Mutating a minibinder against a MarR family regulator

The target is a MarR family DNA-binding transcriptional regulator from Pseudomonadota, possibly a single domain of it.

Target sequence: MSSPCYCKNLRDFTRKMTAIYDAELDAYGINIAQYSLMRLVINNSPVSLTRLGDIAGLDRSTVGRNVTVLARQGWLQVDRDGMDKRQQQVSITPEGEALIREAFPAWQRCQHIIEERLGADNVRALQHIFHQI

Starting binder: SREDRIRAYRAAMRIARRRWATAKREQQRVLRRLDRSDDDDDRDALRARIEELNEEMDAAYYTYLTAYDLLKQTLNQ

The two are predicted to dock like this:
Amino acid sequence: MSSPCYCKNLRDFTRKMTAIYDAELDAYGINIAQYSLMRLVINNSPVSLTRLGDIAGLDRSTVGRNVTVLARQGWLQVDRDGMDKRQQQVSITPEGEALIREAFPAWQRCQHIIEERLGADNVRALQHIFHQI
Amino acid sequence: SREDRIRAYRAAMRIARRRWATAKREQQRVLRRLDRSDDDDDRDALRARIEELNEEMDAAYYTYLTAYDLLKQTLNQ
């Protein structure tokens, strides 16, 4: 018996999971990708765009666009090194930090929804395999 | 007692901040190794370690927020 395409199924699963998080976070004007990027900035600040891309697993153009959007909202700050543009430093603003703090219960609700839908055994299995690929 | 709880919450906050700082220092070390690595398998392992350290820092942050909220509630009693 043939197996279904693992890649397609995982992409479909990821899309469904993302939709759950995005729906809860929409009230705060952010999606899960933005929430996650701001959390990475909180943990690593101050951090260059190049370094943030390495941490987030995003190429420099993608991380740059994502940071620009969040900076326009006033949630991230980009401080240019006057001498070297490649060393732009990204940090969280007080407004961005407050937004993440306010959104945290919504993120927790999503964690709970996933745990209930998958069950403890399946959540544990996912946690076990997250780093195998 | 109330005073014992206040001391416990403040201690939990200090411990969480130390956990966070320790994980951050380790991540900076891992990032420096990533900068020097040209091997794809080594780079993948280093990225996985970075993810684990971000999870540790997030866990410490959650612990800090929980203790802070409990401290505020207790001080308002």

All structures and binding effects described here are computed, not measured.

Mutant 1. Asp58→Gly is made in the starting binder, which serves as the parent until a mutant betters it. Asp58, in helix 2, forms a salt bridge with target Arg39 and a hydrogen bond with target Asn43. According to the structural model, the mutation sharply decreases binding. The mutant cannot be placed reliably, probably because glycine offers nothing to this polar patch.

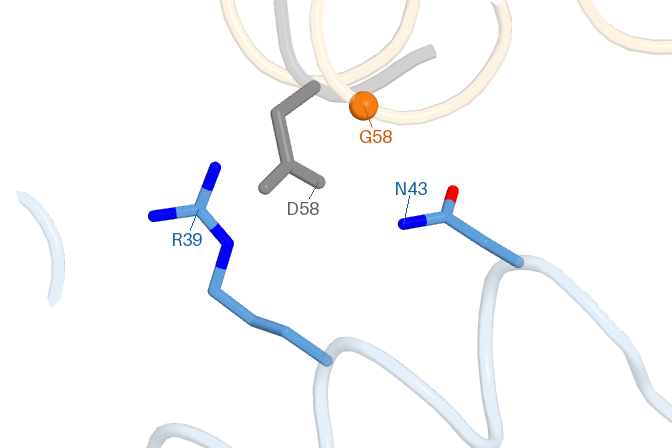
Asp58→Gly beside target Arg39 and Asn43, with the old side chain gray, the new one orange and target residues blue. Here and below, any dashes link polar atoms that lie close in one sampled model; the description keeps to bonds found in a majority of the models.

Mutant 2. Lys24→His alters a helix 1 residue that lies against target Asn44 and hydrogen-bonds to the backbone of target Ser45. The mutant's predicted affinity comes out behind the parent's. Its position on the target is uncertain, but histidine may be too short and rigid to reach that backbone.

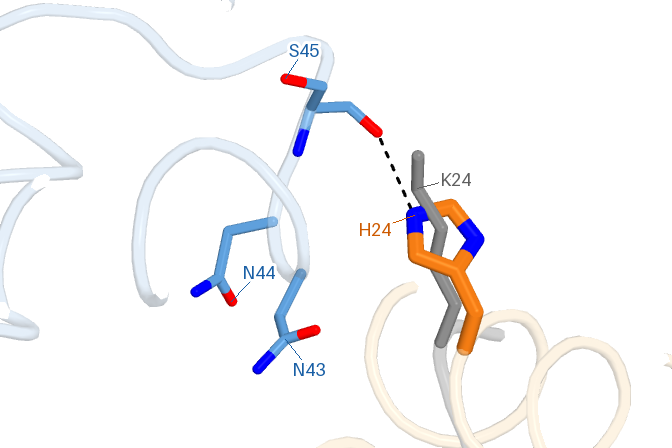
Lys24→His with target Asn43, Asn44 and Ser45.

Mutant 3. Met57→Phe replaces a helix 2 side chain resting on target Asn43. The predicted affinity declines. No dependable binding mode emerges, and a broad, stiff ring may fit poorly where flexible methionine sat.

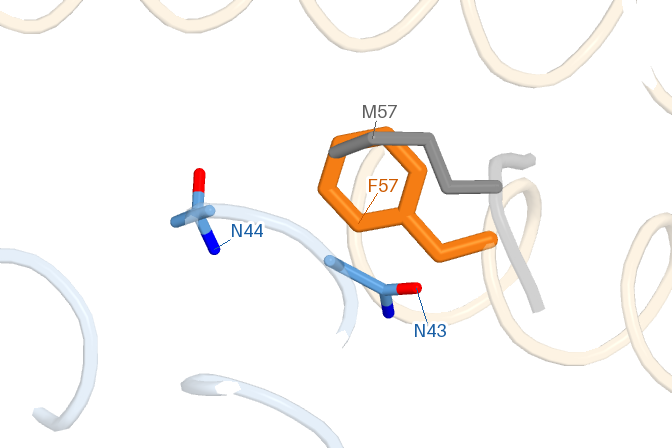
Met57→Phe with target Asn43 and Asn44.

Mutant 4. Gln28→Gly + Glu52→Asp changes both helices. Gln28 grazes target Asn44, and Glu52 leans on target His131. The pair leaves the modelled hold on the target about as it was, and the parent stays. Gly28 has no lasting contact, Asp52 hydrogen-bonds to His131, and binder Lys24 gains a bond to the backbone of target Asn43. The changes may be minor or may offset each other.

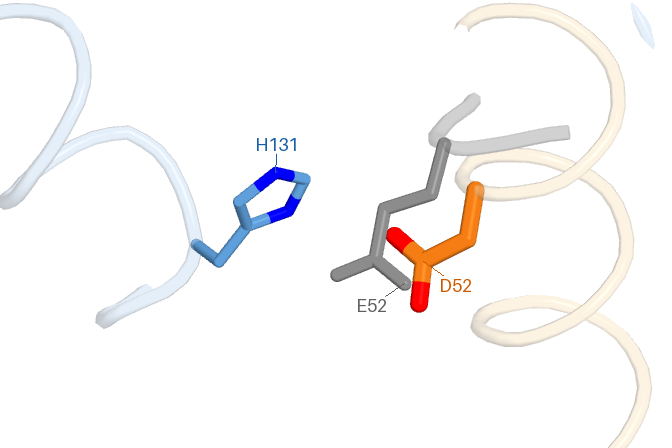
Glu52→Asp with target His131.

Mutant 5. Ala48→Glu lengthens a helix 2 residue that only brushes target His131. According to the model, binding is essentially unaffected. Glu48 finds no regular partner, which suggests that it lies outside the working interface.

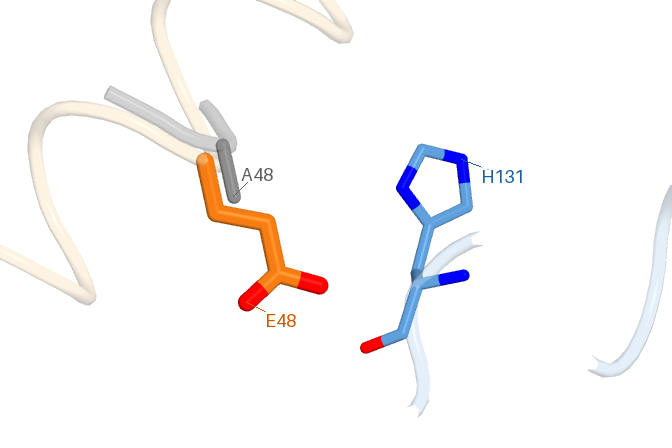
Ala48→Glu with target His131.

Mutant 6. Asn54→Arg replaces a helix 2 residue that touches target Leu40 and hydrogen-bonds to target Asn44. The predicted affinity comes out far behind the parent's. The model finds no convincing complex, plausibly because long, charged arginine crowds a site that suits a compact amide.

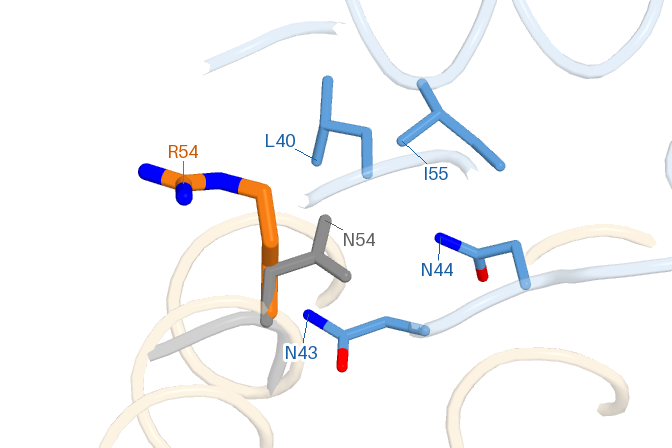
Asn54→Arg overlaid on the parent's pose, with target Leu40, Asn43, Asn44 and Ile55.

Mutant 7. Leu65→Lys alters a helix 2 residue nestled against target Arg101 and Phe104. The predicted affinity declines steeply, and the mutant has no trustworthy placement. Lysine would put a positive charge beside an arginine and weaken a nonpolar contact, either of which could be responsible.

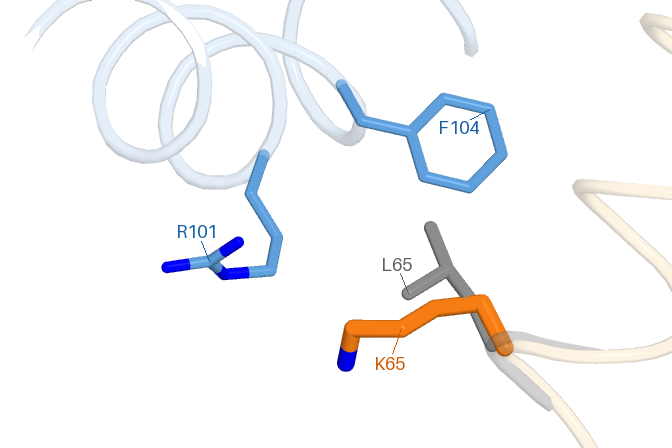
Leu65→Lys overlaid on the parent's pose, with target Arg101 and Phe104.

Mutant 8. Leu65→Phe puts a ring at the same position, where leucine meets target Arg101 and Phe104. The computed hold stays much as it was, so leucine is kept. Phe65 contacts Arg101 but not Phe104. Together with the lysine result, this suggests that nonpolar character matters here more than exact shape.

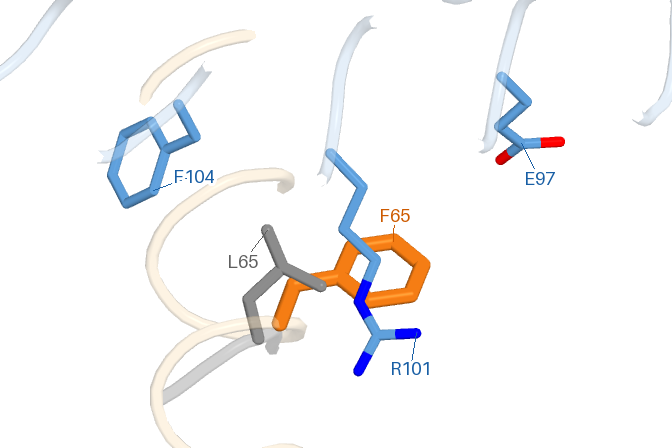
Leu65→Phe with target Glu97, Arg101 and Phe104.

Mutant 9. Lys24→Leu returns to the lysine that contacts target Asn44 and the Ser45 backbone. According to the model, binding decreases greatly, and the bound arrangement is unresolved. Leucine's side chain cannot donate a hydrogen bond. With the histidine result, this points to a need for both reach and a polar tip.

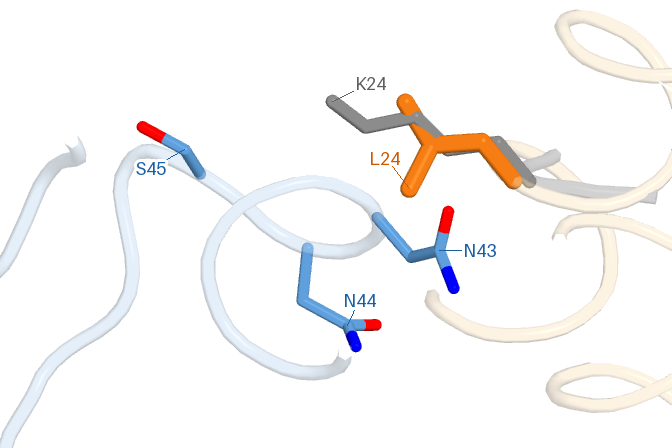
Lys24→Leu overlaid on the parent's pose, with target Asn43, Asn44 and Ser45.

Mutant 10. Ala48→Gly removes the methyl group that skims target His131. The predicted affinity comes out roughly even with the parent's. Gly48 makes no persistent contact, and since glutamate is tolerated too, this position probably contributes little.

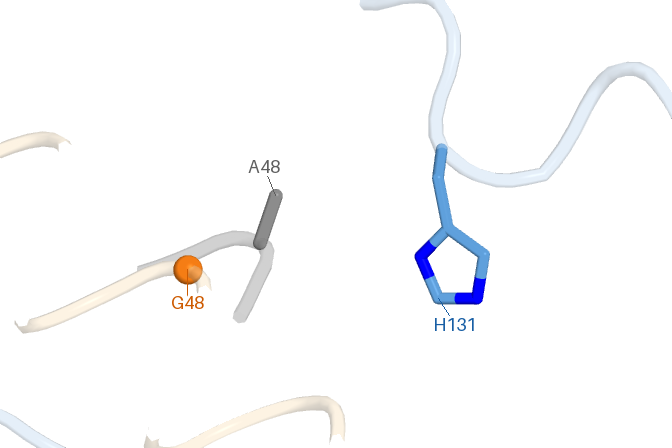
Ala48→Gly with target His131.

Mutant 11. Asp35→Tyr + Asp58→His replaces two acids. Asp35, in helix 1, forms a salt bridge with target Arg51 but sits near the like charge of target Asp54, while Asp58 engages target Arg39 and Asn43. The predicted affinity declines heavily, with no reliable complex to inspect. Lost salt bridges or added bulk could be the cause, and the two mutations cannot be judged separately.

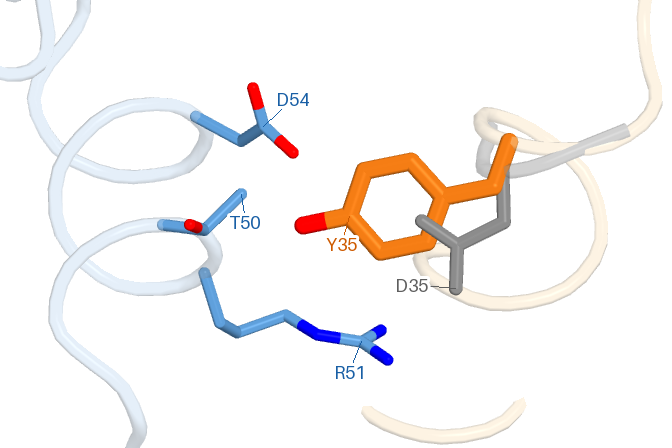
Asp35→Tyr overlaid on the parent's pose, with target Thr50, Arg51 and Asp54.

Mutant 12. Tyr61→Glu exchanges a helix 2 ring that lies against target Arg39 for an acid. This leaves the predicted hold far looser, with no well-defined pose. Although glutamate could in principle pair with arginine, the site seems to depend on tyrosine's shape and flat surface.

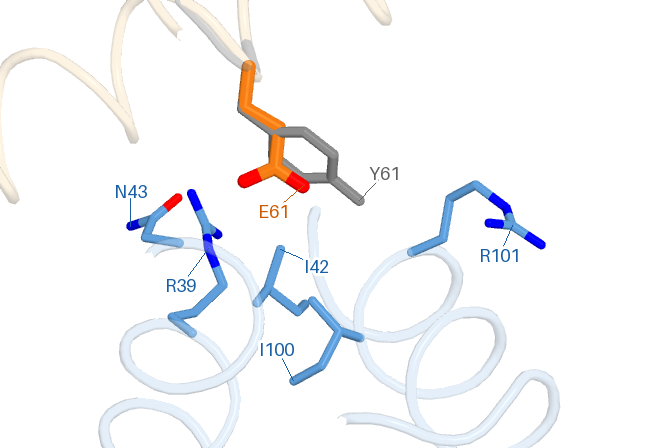
Tyr61→Glu overlaid on the parent's pose, with target Arg39, Ile42, Asn43, Ile100 and Arg101.

Mutant 13. Leu31→Trp enlarges a helix 1 residue that touches target Arg51 and Ile55. According to the model, binding increases, and this mutant becomes the parent. Trp31 keeps both partners and probably covers them more fully, as an indole suits both arginine and aliphatic side chains. Binder Lys24 and Gln27 gain hydrogen bonds to the backbone of target Asn43, while binder Asn54 leaves target Leu40.

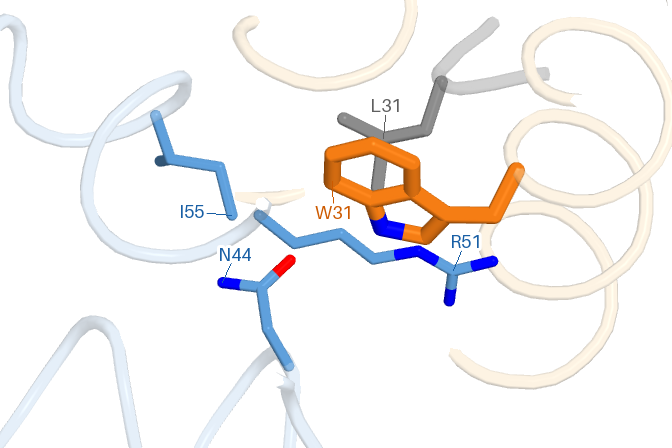
Leu31→Trp with target Asn44, Arg51 and Ile55.

Mutant 14. Gln27→Lys + Leu65→Ala is built on the Trp31 parent. Gln27, in helix 1, hydrogen-bonds to the target's Asn43 backbone and to Asn44, which it also rests against. Leu65 contacts target Arg101 and Phe104. The predicted affinity comes out far behind. Lys27 keeps the hydrogen bonds but not the packing, Ala65 reaches only Phe104, and binder Trp31 loses target Ile55. Reduced packing may outweigh new contacts elsewhere, though neither mutation is tested alone.

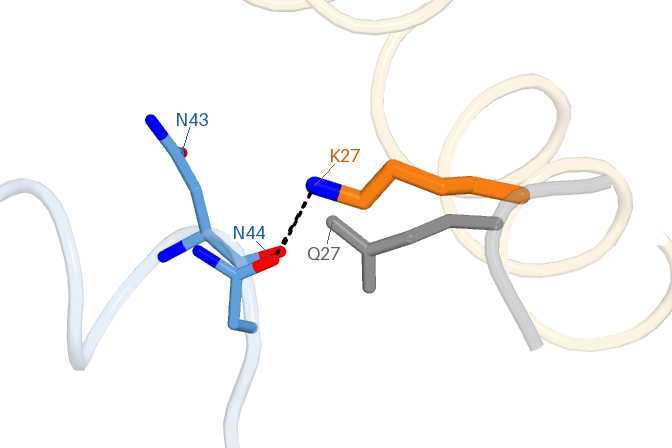
Gln27→Lys with target Asn43 and Asn44.

Mutant 15. Gln27→Asn shortens the same amide, which bonds to target Asn44 and the Asn43 backbone, by one carbon. The predicted affinity improves, and Asn27 is carried forward. It retains only the Asn44 hydrogen bond, so its own contacts do not explain the gain. The binder may settle better overall: its Arg17 now forms a salt bridge with target Glu97, its Lys24 shifts from the target's Asn43 backbone to that of Ile42, and its Tyr61 trades target Ile100 for Ile42.

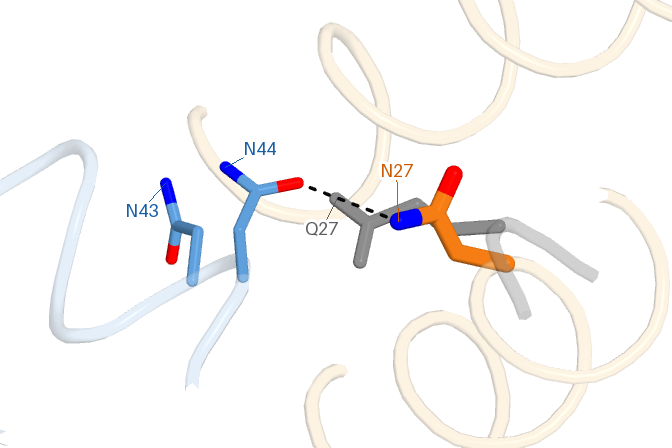
Gln27→Asn with target Asn43 and Asn44.

Mutant 16. Met57→Ile introduces a branched side chain where methionine rests on target Asn43. The modelled hold remains about as it was, and Met57 stays. Ile57 preserves that contact. Binder Tyr64 and Leu65 pick up target Arg101 and Ile100, respectively, but bonds to target Asn44 and the Trp31 contact with target Ile55 are lost. The site apparently accepts an aliphatic group more readily than a ring.

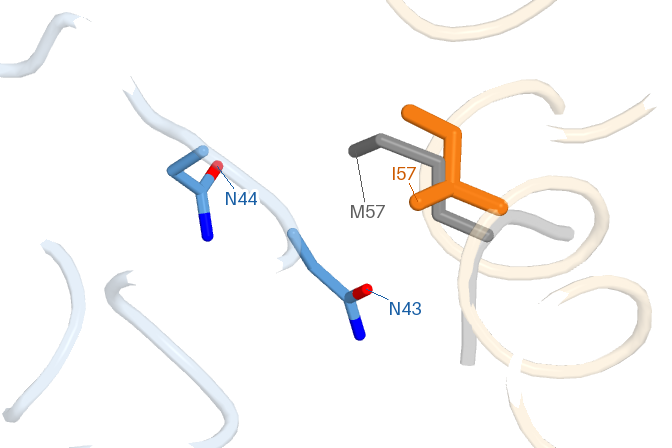
Met57→Ile with target Asn43 and Asn44.

Mutant 17. Ser1→Gly + Asp42→Glu changes the binder's N-terminus and a helix 2 residue, neither in regular contact with the target. According to the model, binding is largely unaffected, and the parent stands. The replacements also stay clear of the target, which probably explains the result.

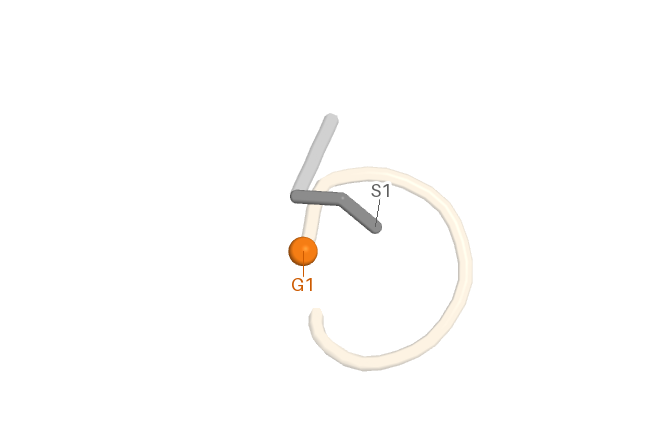
Ser1→Gly, with no target residue near enough to draw.

Mutant 18. Asp58→Asn + Asp69→Ala removes two negative charges from helix 2. In the current parent, Asp58 forms a salt bridge with target Arg39, and Asp69 lightly touches target Pro105. The predicted affinity comes out ahead, and both mutations are kept. Asn58 gives up the salt bridge and hydrogen-bonds to target Asn43, while Ala69 still just brushes Pro105. Binder Tyr64 gains target Arg101 and binder Leu65 gains target Ile100, although binder Asn54 loses its bond to target Asn44. Closer seating of helix 2 may account for the gain, which cannot be assigned to either mutation alone. The charge at 58 is dispensable in this setting, so glycine may have suffered more from lacking a polar side chain.

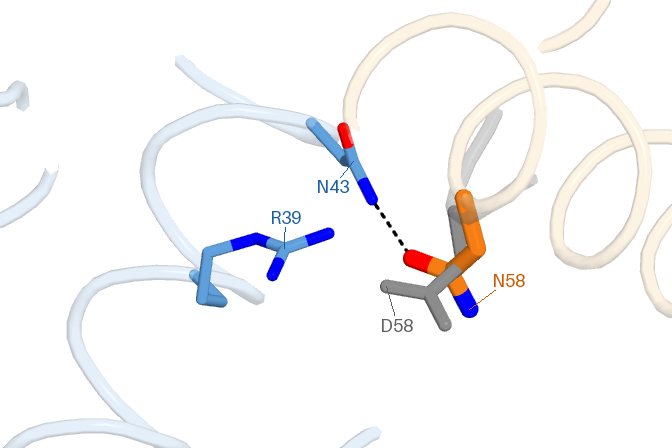
Asp58→Asn with target Arg39 and Asn43.

Mutant 19. Tyr61→Trp enlarges a ring that now lies against target Arg39 and Ile42 and hydrogen-bonds to target Glu97. The predicted affinity declines sharply, so tyrosine stays. Trp61 keeps only Ile42. Binder Arg17, Tyr62 and Tyr64 also lose their links to target Glu97, Gln108 and Arg101, respectively. The bulkier ring lacks the hydroxyl and probably disturbs its neighbors, so aromatic character alone seems insufficient.

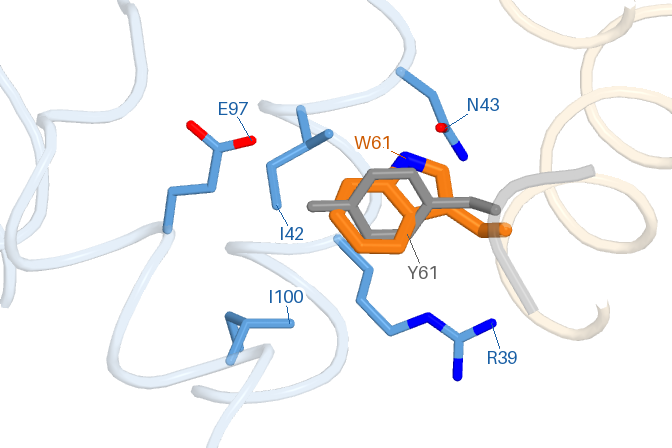
Tyr61→Trp with target Arg39, Ile42, Asn43, Glu97 and Ile100.

The best design is mutant 18, carrying Gln27→Asn + Leu31→Trp + Asp58→Asn + Asp69→Ala. It is predicted to bind far better than the starting binder, through a confidently modelled interface.

Final binder: SREDRIRAYRAAMRIARRRWATAKRENQRVWRRLDRSDDDDDRDALRARIEELNEEMNAAYYTYLTAYALLKQTLNQ

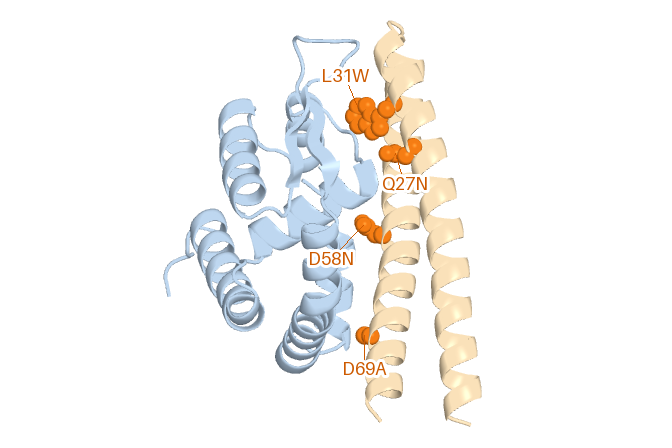
The final complex, with the target pale blue, the binder pale orange and side chains that differ from the start as orange spheres.

Around the target's Ile42 to Ser45 stretch, the predictions favor well-sized hydrogen-bonding groups on the binder: a long lysine at 24 and short amides at 27 and 58, the last tested only alongside Ala69. Methionine or isoleucine at binder position 57 suits target Asn43. Against target Arg51 and Ile55, tryptophan is preferred to leucine at 31, with binder Asp35 pairing with Arg51 nearby.

Along helix 2, the predictions favor tyrosine at 61, whose ring meets target Arg39 and Ile42 and whose hydroxyl can bond to Glu97. Position 65 suits a sizeable nonpolar residue facing target Ile100, Arg101 and Phe104. Binder Arg17, Trp20, Arg47, Tyr62, Tyr64 and Tyr68 also make contacts, but their preferences are untested.

The models argue against histidine or leucine at binder position 24, arginine at 54, phenylalanine at 57, glycine at 58, glutamate or tryptophan at 61, and lysine at 65. Changes near target His131 or away from the interface bring little predicted benefit.